# Shaping a nanobody against a THEM4 thioesterase

The starting design is a nanobody that lies across the β-strands and an adjoining loop of its target, the acyl-coenzyme A thioesterase THEM4 from Lachnospiraceae. Every structure and outcome here is a model's prediction, with no experiment behind it.

Target sequence: MTEKVQFKHCFVCGPENPIGLHVPIEEGDKKAWCRWTAGEDFAGYTNVLHGGIMASIMDDLMAHATYSLGIEVVTAHLEMDYKSPAYIGDELDCEAHVTDVGKGRSMRLEGTIYCGDRLVVQARSVMVIVAHFGEDKK

Starting design: QVQLQESGGGLVQAGGSLRLSCAASGYLESFSEVGWYRQAPGKEREFVAAIYVSGSTEYADSVKGRFTISRDNAKNTVYLQMNSLKPEDTAVYYCAAGRFGSLRKEYWGQGTQVTVSS

Predicted complex (target, then binder):
């Protein structure tokens, strides 16, 4: 909707990180999503996508979900429930949204990763507000 | 392809209760979000409530404390319990399922009329 915040060297979404995932992230009001195909360089066990790669995608996606609020966050807590495996070649639909804006500087988010109709990951996090940017500057 | 069918609408006196049901022909668990929207004559469709695959819920401010959304995965059905109904709640209520911002199409039911008399 508005100008997208981007960190050029981010491992997940940064276009200038030569070893990054280059995930194309879309943003909405307190939401973010992406579609990403699991490349063979990101395997854990043979033919299985490394769970840490999915965690990195969720972490970055959850930060992007806060950007419509004009804030920059850092992760204080991330929980990943791996409901089913993801395989090399799978096309993953990933989503995150803000569930609660707590008192003070903390926020709670949730997210999912699907492959087709199959739930792969269910996640939740606590993020801490560290800065305000965008149209909130004085 | 998923088909959604609402039921449970009708005429009720102010202060009364209704429970809407949304039955699906496909797995509701394949959607990250299922929700209820409503549209009164001459107004834009507005959000009422949603339930996420996690079980977490969201409500419009106008219905908080009066409406409760719930899900029964075994019956593949989402419910909207509407208590303390007001004439302002009069609308056609629509069930919708989807993934926000995903490549999947949103699915909508045909709607069920709720009329609250004073």
């Amino acid at each position: 909707m508005t100008e997208k915040v981007q960190f050029k060297h981010c491992f997940v979404c940064g276009p200038e990180n030569p070893i990054g995932l280059h995930v194309p992230i879309e943003e909405g009001d307190k939401k973010a999503w992406c579609r990403w195909t699991a490349g063979e360089d990101f395997a854990g066990y043979t033919n299985v996508l490394h769970g840490g790669i999915m965690a990195s995608i969720m972490d970055d996606l959850m930060a992007h979900a806060t950007y419509s609020l004009g804030i920059e966050v850092v992760t204080a807590h991330l929980e990943m429930d791996y409901k089913s495996p993801a395989y090399i070649g799978d096309e993953l639909d990933c989503e995150a949204h803000v569930t609660d804006v707590g008192k003070g500087r903390s926020m709670r988010l949730e997210g999912t990763i699907y492959c087709g109709d199959r739930l792969v990951v269910q996640a939740r996090s606590v993020m801490v507000i560290v800065a305000h940017f965008g149209e909130d500057k004085k | 392809q998923v088909q959604l069918q609402e039921s449970g609408g009708g005429l009720v006196q102010a202060g009364g209760s209704l429970r809407l049901s949304c039955a699906a022909s496909g797995y509701l668990e394949s959607f990250s979000e299922v929700g209820w929207y409503r549209q009164a004559p001459g107004k834009e469709r507005e959000f009422v409530a949603a339930i996420y695959v996690s079980g977490s819920t969201e409500y419009a401010d106008s219905v908080k404390g009066r409406f409760t959304i719930s899900r029964d995965n075994a019956k593949n059905t989402v419910y909207l319990q509407m208590n303390s109904l007001k004439p302002e709640d009069t609308a056609v209520y629509y069930c919708a399922a989807g993934r926000f911002g995903s490549l999947r199409k949103e699915y909508w039911g045909q709607g069920t009329q709720v009329t609250v008399s004073s």

Numbering runs sequentially along each chain, and residues belong to the nanobody unless marked as the target's.

All three binding loops take part. In CDR1, Glu29 makes a backbone hydrogen bond with target Tyr114, Ser30 rests on target Asp117, and Ser32 hydrogen-bonds to target Glu95. In CDR2, Tyr52 lies against target His97, while Ser54 and Ser56 hydrogen-bond to target Glu110.

In CDR3, Arg99 forms a salt bridge with target Asp117 and bonds to the backbone of target Gly116. Phe100 covers the target's Lys31, Trp33, Glu95, Ala96 and His97, and Gly101 makes a backbone hydrogen bond with target Trp33.

## Ser54→Ala and Arg99→Ile

Q: What happens with Ser54→Ala in CDR2 and Arg99→Ile in CDR3?

A: Predicted binding is reduced, so the starting design stays. Alanine lacks the hydroxyl that bonds to target Glu110, and isoleucine has no charge to offer target Asp117. Either loss could matter, but the candidate has no reliable pose to confirm this.

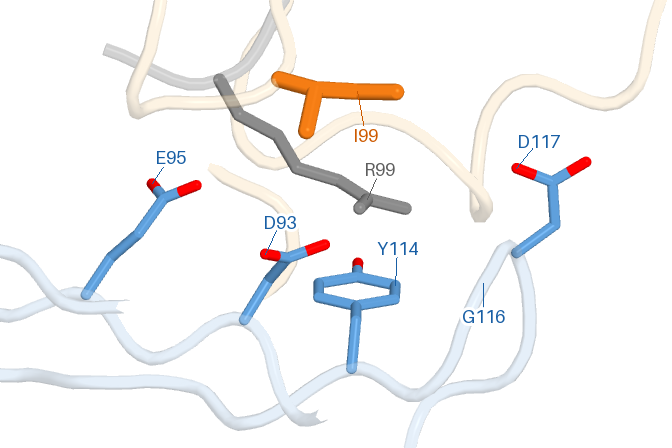
Arg99→Ile overlaid on the earlier pose near target Glu95, Tyr114 and Asp117, with the old side chain gray, the new one orange and target residues blue. Throughout, dashed lines are the polar contacts of just the one model drawn; the text goes by what most predictions agree on, which may be fewer bonds.

## Ser32→Arg and Tyr52→Phe

Q: How does Ser32→Arg in CDR1 fare alongside Tyr52→Phe in CDR2?

A: This candidate underperforms the starting design in silico, and its placement is uncertain. Arginine might seem a natural partner for target Glu95, but it may be too long for a spot that serine already reaches. Phenylalanine keeps the ring that meets target His97 and drops the hydroxyl.

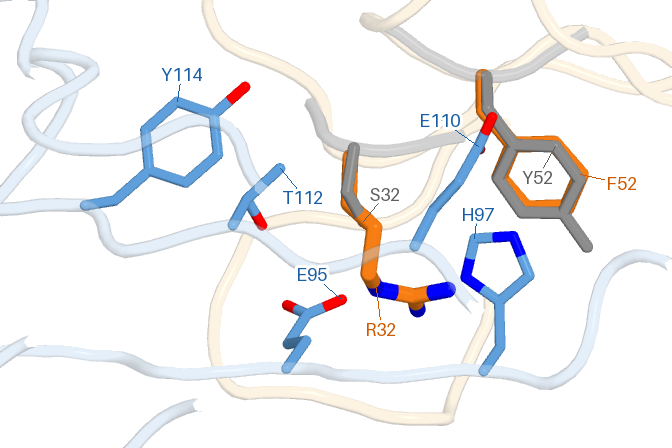
Ser32→Arg and Tyr52→Phe overlaid on the earlier pose, with target Glu95, His97 and Glu110.

## Phe31→Pro, Arg99→Leu and Arg104→Tyr

Q: What about Phe31→Pro in CDR1, with Arg99→Leu and Arg104→Tyr in CDR3?

A: The candidate is expected to be a weaker binder and is set aside. Phe31 only grazes target Tyr114, and Arg104 has no lasting partner, so suspicion falls on losing Arg99's polar contacts. Proline could also distort CDR1, and no dependable pose separates these explanations.

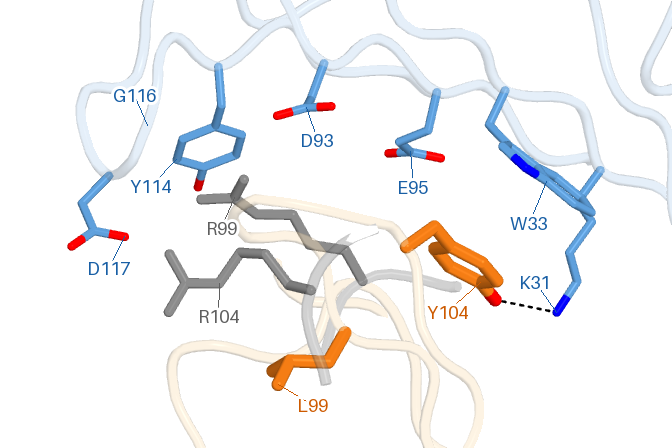
Arg99→Leu and Arg104→Tyr, with target Trp33, Glu95, Tyr114 and Asp117.

## Ser30→Arg, Gly101→Ala and Ser102→Arg

Q: Where do Ser30→Arg in CDR1 and Gly101→Ala and Ser102→Arg in CDR3 lead?

A: This candidate is predicted to bind more tightly and becomes the best design so far. Arg30 keeps serine's contact with target Asp117 and adds a salt bridge. Ala101 trades glycine's backbone bond for packing against target Trp33. Arg102 sits near the like charge of target Arg35, a possible cost that the gains seem to outweigh.

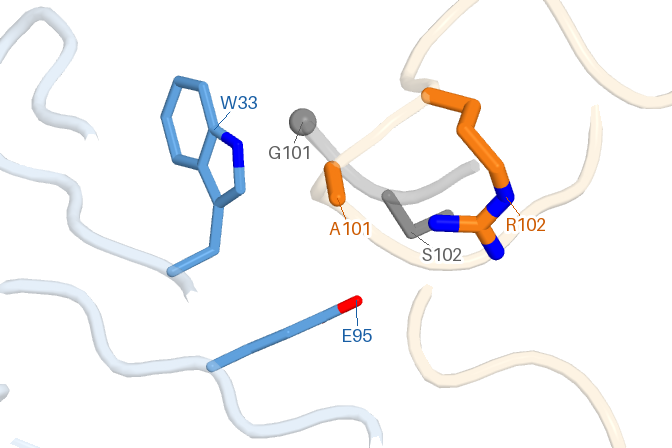
Gly101→Ala and Ser102→Arg beside target Trp33 and Glu95.

## Tyr52→Gln, Arg99→Val and Phe100→Thr

Q: How does this design respond to Tyr52→Gln in CDR2, plus Arg99→Val and Phe100→Thr in CDR3?

A: It becomes far less likely to bind, by the model, and none is kept. The rings lying against target His97 and Trp33 disappear, as does the charge that now pairs with target Asp93. That probably strips too much from the interface, though no trustworthy pose emerges.

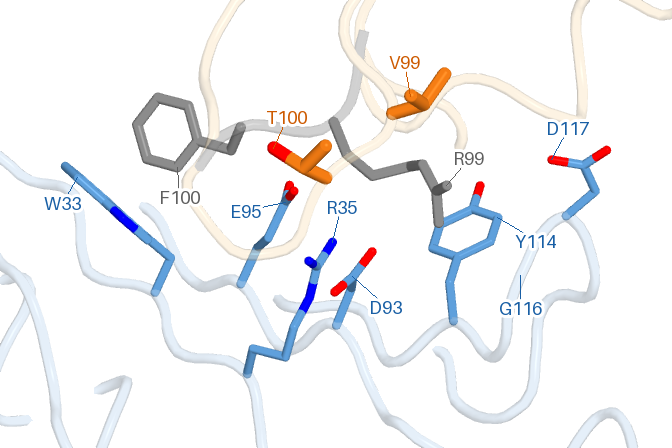
Arg99→Val and Phe100→Thr overlaid on the earlier pose, with target Trp33, Asp93 and Glu95.

## Ser32→Pro, Tyr52→His and Ser56→Asn

Q: What follows from Ser32→Pro in CDR1, with Tyr52→His and Ser56→Asn in CDR2?

A: Predicted binding is greatly reduced, and the candidate is dropped. Proline cannot supply serine's hydrogen bond to target Glu95, histidine offers target His97 a smaller ring, and asparagine changes the reach toward target Glu110. These remain suggestions, since the model cannot settle on a placement.

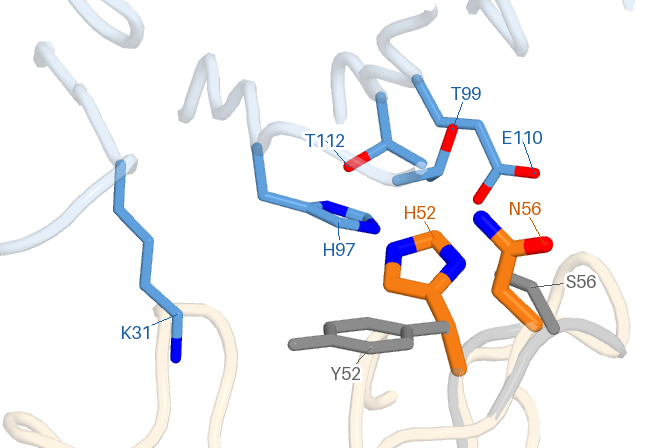
Tyr52→His and Ser56→Asn overlaid on the earlier pose, with target His97 and Glu110.

## Phe100→Ile, Leu103→Pro and Lys105→Arg

Q: What do Phe100→Ile, Leu103→Pro and Lys105→Arg, all in CDR3, do together?

A: Predicted binding is improved, and all three carry forward. Branched Ile100 retains the contacts with target Lys31, Trp33 and Glu95 and regains target His97. Pro103 settles against target Trp33, where leucine has no steady contact, and may also stiffen the loop. Arg105 stays unengaged, while Arg102 now presses against target Asp93.

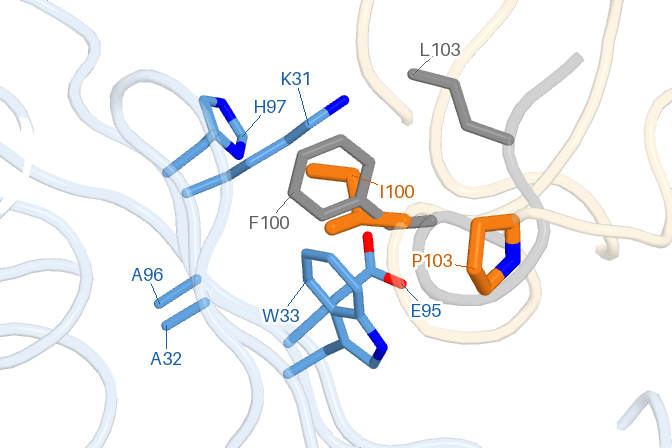
Phe100→Ile and Leu103→Pro, with target Lys31, Trp33, Glu95 and His97.

## Ser56→Thr, Arg99→Tyr and Arg102→Lys

Q: Take Ser56→Thr in CDR2, and Arg99→Tyr and Arg102→Lys in CDR3. Which way does the prediction move?

A: The candidate is predicted to bind more weakly than the best design so far. Thr56 preserves the bond to target Glu110. Tyr99 still touches target Tyr114 but forfeits salt bridges to target Asp93 and Asp117. Lys102, though positive, loses arginine's pairing with target Glu91 and Asp93. New backbone bonds elsewhere apparently fail to compensate.

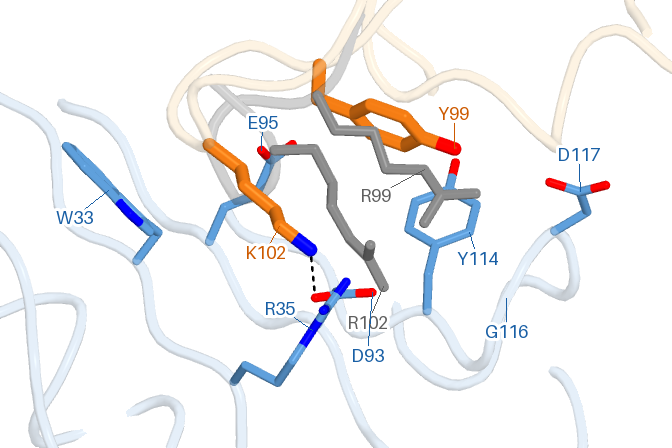
Arg99→Tyr and Arg102→Lys, with target Arg35, Asp93, Tyr114 and Asp117.

## Val53→Ile, Ile100→Phe and Pro103→Arg

Q: How do Val53→Ile in CDR2 and Ile100→Phe and Pro103→Arg in CDR3 compare?

A: They underperform badly in silico and are discarded. Ile53, like valine, only skims the target. Phe100 misses target His97, and Arg103 leaves target Trp33 for a salt bridge with target Glu26. The new charge pair seems a poor exchange for close packing.

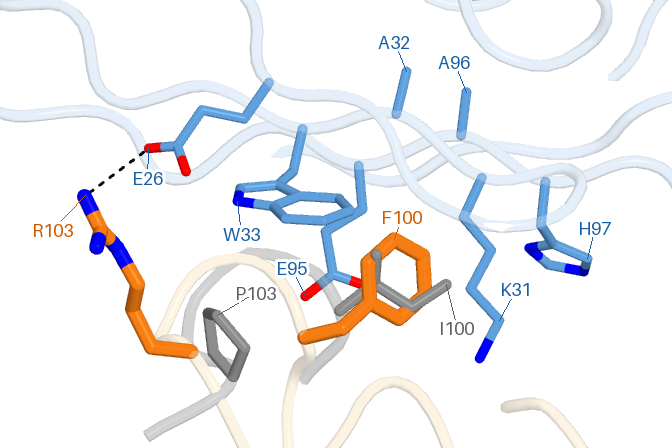
Ile100→Phe and Pro103→Arg, with target Glu26, Trp33 and His97.

## Tyr52→Leu, Ser54→His and Ala101→Phe

Q: What should we expect from Tyr52→Leu and Ser54→His in CDR2, with Ala101→Phe in CDR3?

A: The model expects a much weaker binder, so the best design so far stands. Ala101 lies against target Trp33 and Asp93, with a backbone bond to target Glu95, and a phenyl ring may not fit there. CDR2 also loses Tyr52's ring and Ser54's hydroxyl. Without a credible pose, the cause stays open.

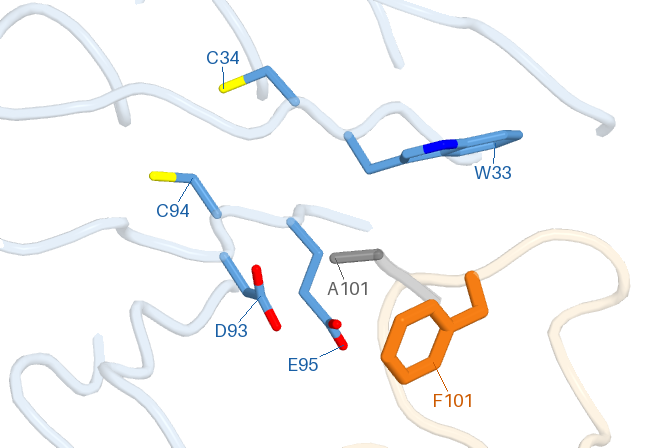
Ala101→Phe overlaid on the earlier pose, with target Trp33, Asp93 and Glu95.

## Tyr52→Trp and Arg104→Glu

Q: And Tyr52→Trp in CDR2, paired with Arg104→Glu in CDR3?

A: This candidate outperforms the best design so far in silico and takes its place. Trp52 presents a broader ring to target His97. Reversing the charge at position 104 turns an idle residue into a salt-bridge partner for target Arg35, which also gains a backbone hydrogen bond with Ala101. Neither replacement can be credited alone.

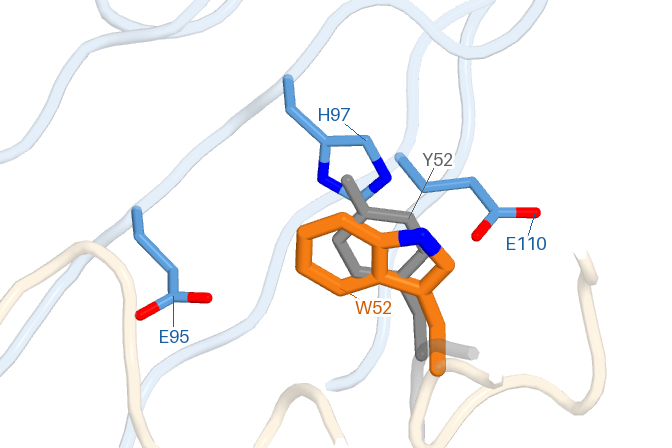
Tyr52→Trp beside target Glu95, His97 and Glu110.

## Arg30→Ser, Trp52→Tyr and Ile100→Phe

Q: What if Arg30→Ser, Trp52→Tyr and Ile100→Phe restore one starting residue in each loop?

A: Binding is less likely, by the model, and the reversions are not kept. Ser30 cannot form the salt bridge to target Asp117. Tyr52 still meets target His97, but Phe100 does not, and Ala101 loses its bond with target Arg35. These losses plausibly add up.

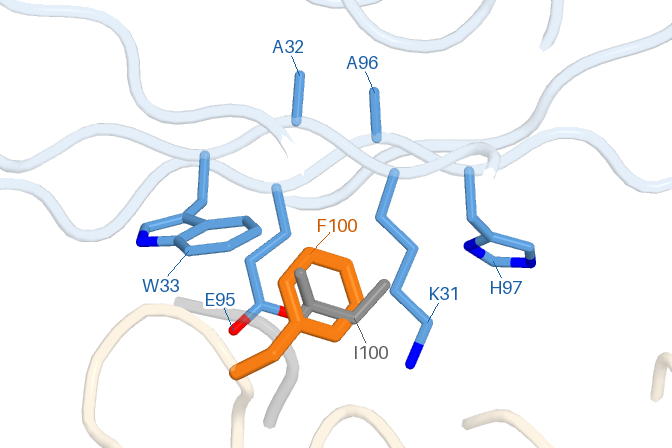
Ile100→Phe among target Lys31, Trp33, Glu95 and His97.

## Tyr27→Ala, Ala101→Thr and Glu104→Gln

Q: How does Tyr27→Ala in CDR1 do with Ala101→Thr and Glu104→Gln in CDR3?

A: Predicted binding is sharply reduced, and the candidate goes no further. Tyr27 has only a glancing contact to lose. Thr101 keeps alanine's packing but not its backbone bonds to target Arg35 and Glu95, perhaps because branching displaces the loop. Neutral Gln104 also lets go of target Arg35.

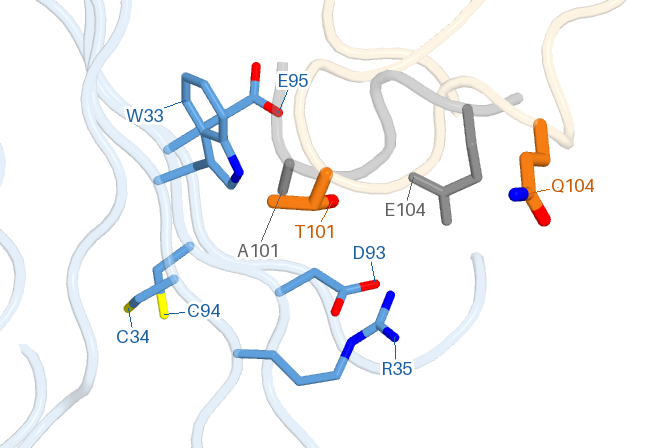
Ala101→Thr and Glu104→Gln, with target Trp33, Arg35, Asp93 and Glu95.

## Trp52→His, Ile100→Asn and Pro103→Ile

Q: What comes of Trp52→His in CDR2, with Ile100→Asn and Pro103→Ile in CDR3?

A: The candidate is predicted to bind far more weakly and is left behind. Its pose is unresolved, so chemistry is our only guide. Histidine shrinks the surface facing target His97, asparagine puts a polar amide where hydrocarbon meets target Trp33, and isoleucine removes proline's backbone restraint.

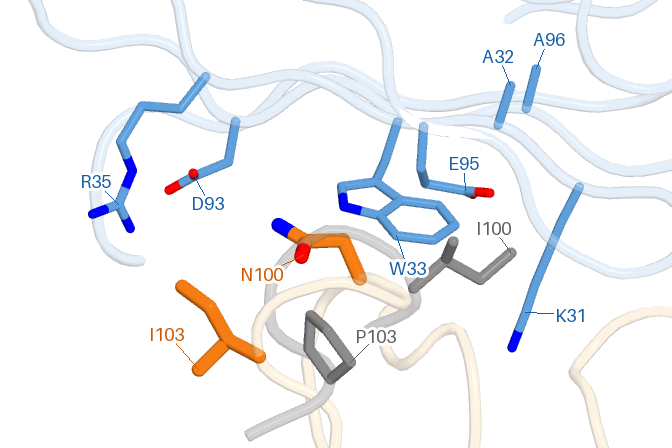
Ile100→Asn and Pro103→Ile, with target Lys31, Trp33 and Glu95.

## Arg30→Gly, Ile100→Phe and Arg102→Ser

Q: Consider Arg30→Gly in CDR1, with Ile100→Phe and Arg102→Ser in CDR3. What changes?

A: This is expected to be a much weaker binder, and it is not adopted. Ser102 removes the like charge beside target Arg35 and hydrogen-bonds to it, but gives up the salt bridge to target Asp93. Target Asp117 loses its pairing with both Arg30 and Arg99, and Phe100 again misses target His97. Any relief from repulsion appears outweighed.

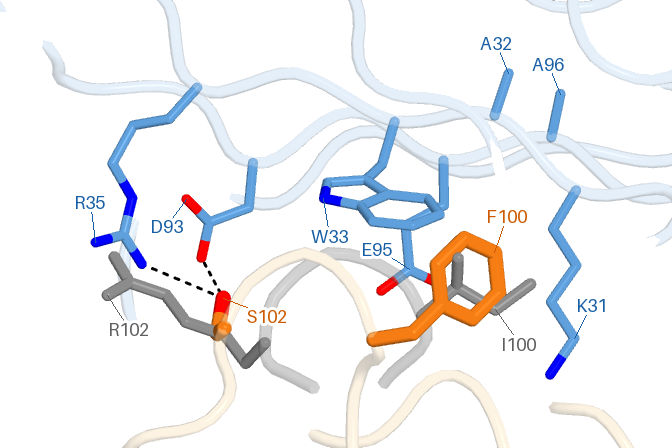
Ile100→Phe and Arg102→Ser, with target Trp33, Arg35 and Asp93.

## Val53→Leu, Ile100→Thr and Pro103→Arg

Q: Where does Val53→Leu in CDR2, with Ile100→Thr and Pro103→Arg in CDR3, leave us?

A: The candidate is far less likely to bind, by the model, so nothing carries forward. Leu53 gains packing against target Leu119 and Gln122, and Arg103 stays on target Trp33. Thr100 hydrogen-bonds to target Glu95 but withdraws from target Lys31 and His97. These mixed changes do not fully explain so large a drop.

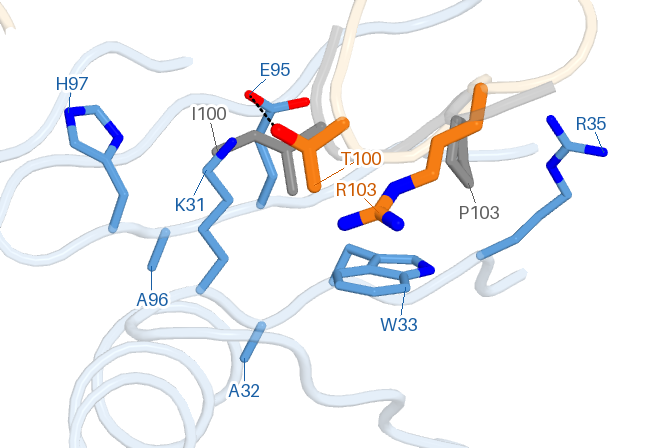
Ile100→Thr and Pro103→Arg, with target Lys31, Trp33, Glu95 and His97.

## Arg30→Lys, Arg99→Gly and Glu104→Tyr

Q: What is the effect of Arg30→Lys in CDR1, with Arg99→Gly and Glu104→Tyr in CDR3?

A: In silico, the candidate underperforms by a wide margin. Lys30 preserves the salt bridge to target Asp117, while Tyr104 meets target Arg35 through hydrogen bonding and packing instead of charge. The likeliest cause is Gly99, which abandons arginine's contacts with target Asp93, Tyr114, Gly116 and Asp117.

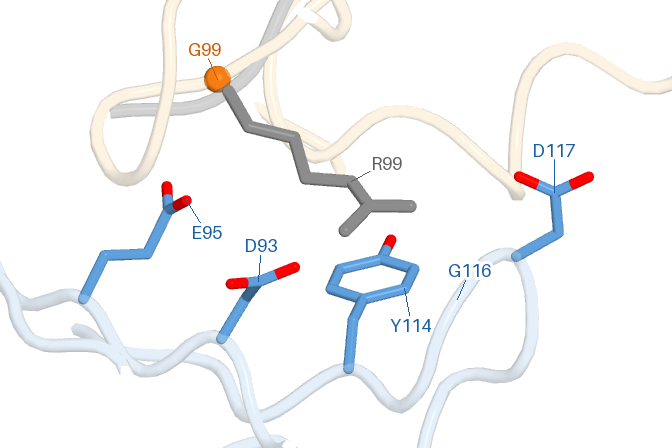
Arg99→Gly, with target Asp93, Tyr114, Gly116 and Asp117.

## The best design and what the target wants

The best design overall is the candidate that introduces Tyr52→Trp and Arg104→Glu. It also carries Ser30→Arg, Phe100→Ile, Gly101→Ala, Ser102→Arg, Leu103→Pro and Lys105→Arg. Its interface is confidently modelled, and it is predicted to bind far more tightly than the starting design.

Final design: QVQLQESGGGLVQAGGSLRLSCAASGYLERFSEVGWYRQAPGKEREFVAAIWVSGSTEYADSVKGRFTISRDNAKNTVYLQMNSLKPEDTAVYYCAAGRIARPEREYWGQGTQVTVSS

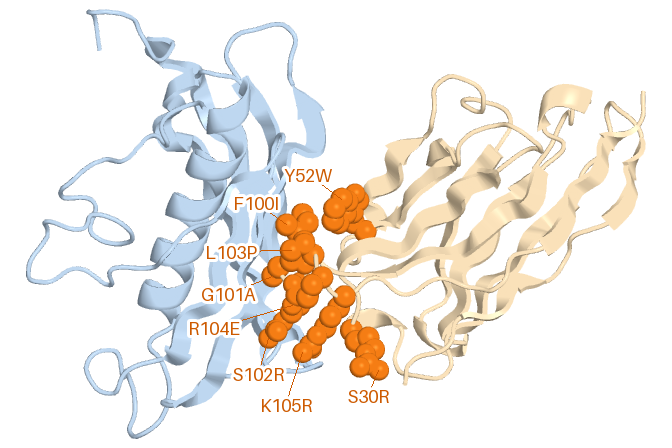
The whole final complex, with the target pale blue, the nanobody pale orange and side chains that differ from the start as orange spheres.

Because every candidate combines replacements, preferences at single positions are inferences. The predictions favor charges matched to their neighbours: Arg30, Arg99 and Arg102 facing the target's acidic Asp93 and Asp117, and Glu104 facing target Arg35. Every candidate that replaces Arg99 underperforms.

Around target Trp33 and His97, they favor close packing, with branched, nonpolar Ile100, small Ala101, rigid Pro103 and a large aromatic ring at position 52. Small hydroxyl side chains at positions 32, 54 and 56 supply hydrogen bonds to target Glu95 and Glu110.

The predictions argue against polar residues or a return to phenylalanine at position 100, extra bulk at 101, and replacing Pro103. They also discourage trading established salt bridges or packing for a new contact elsewhere.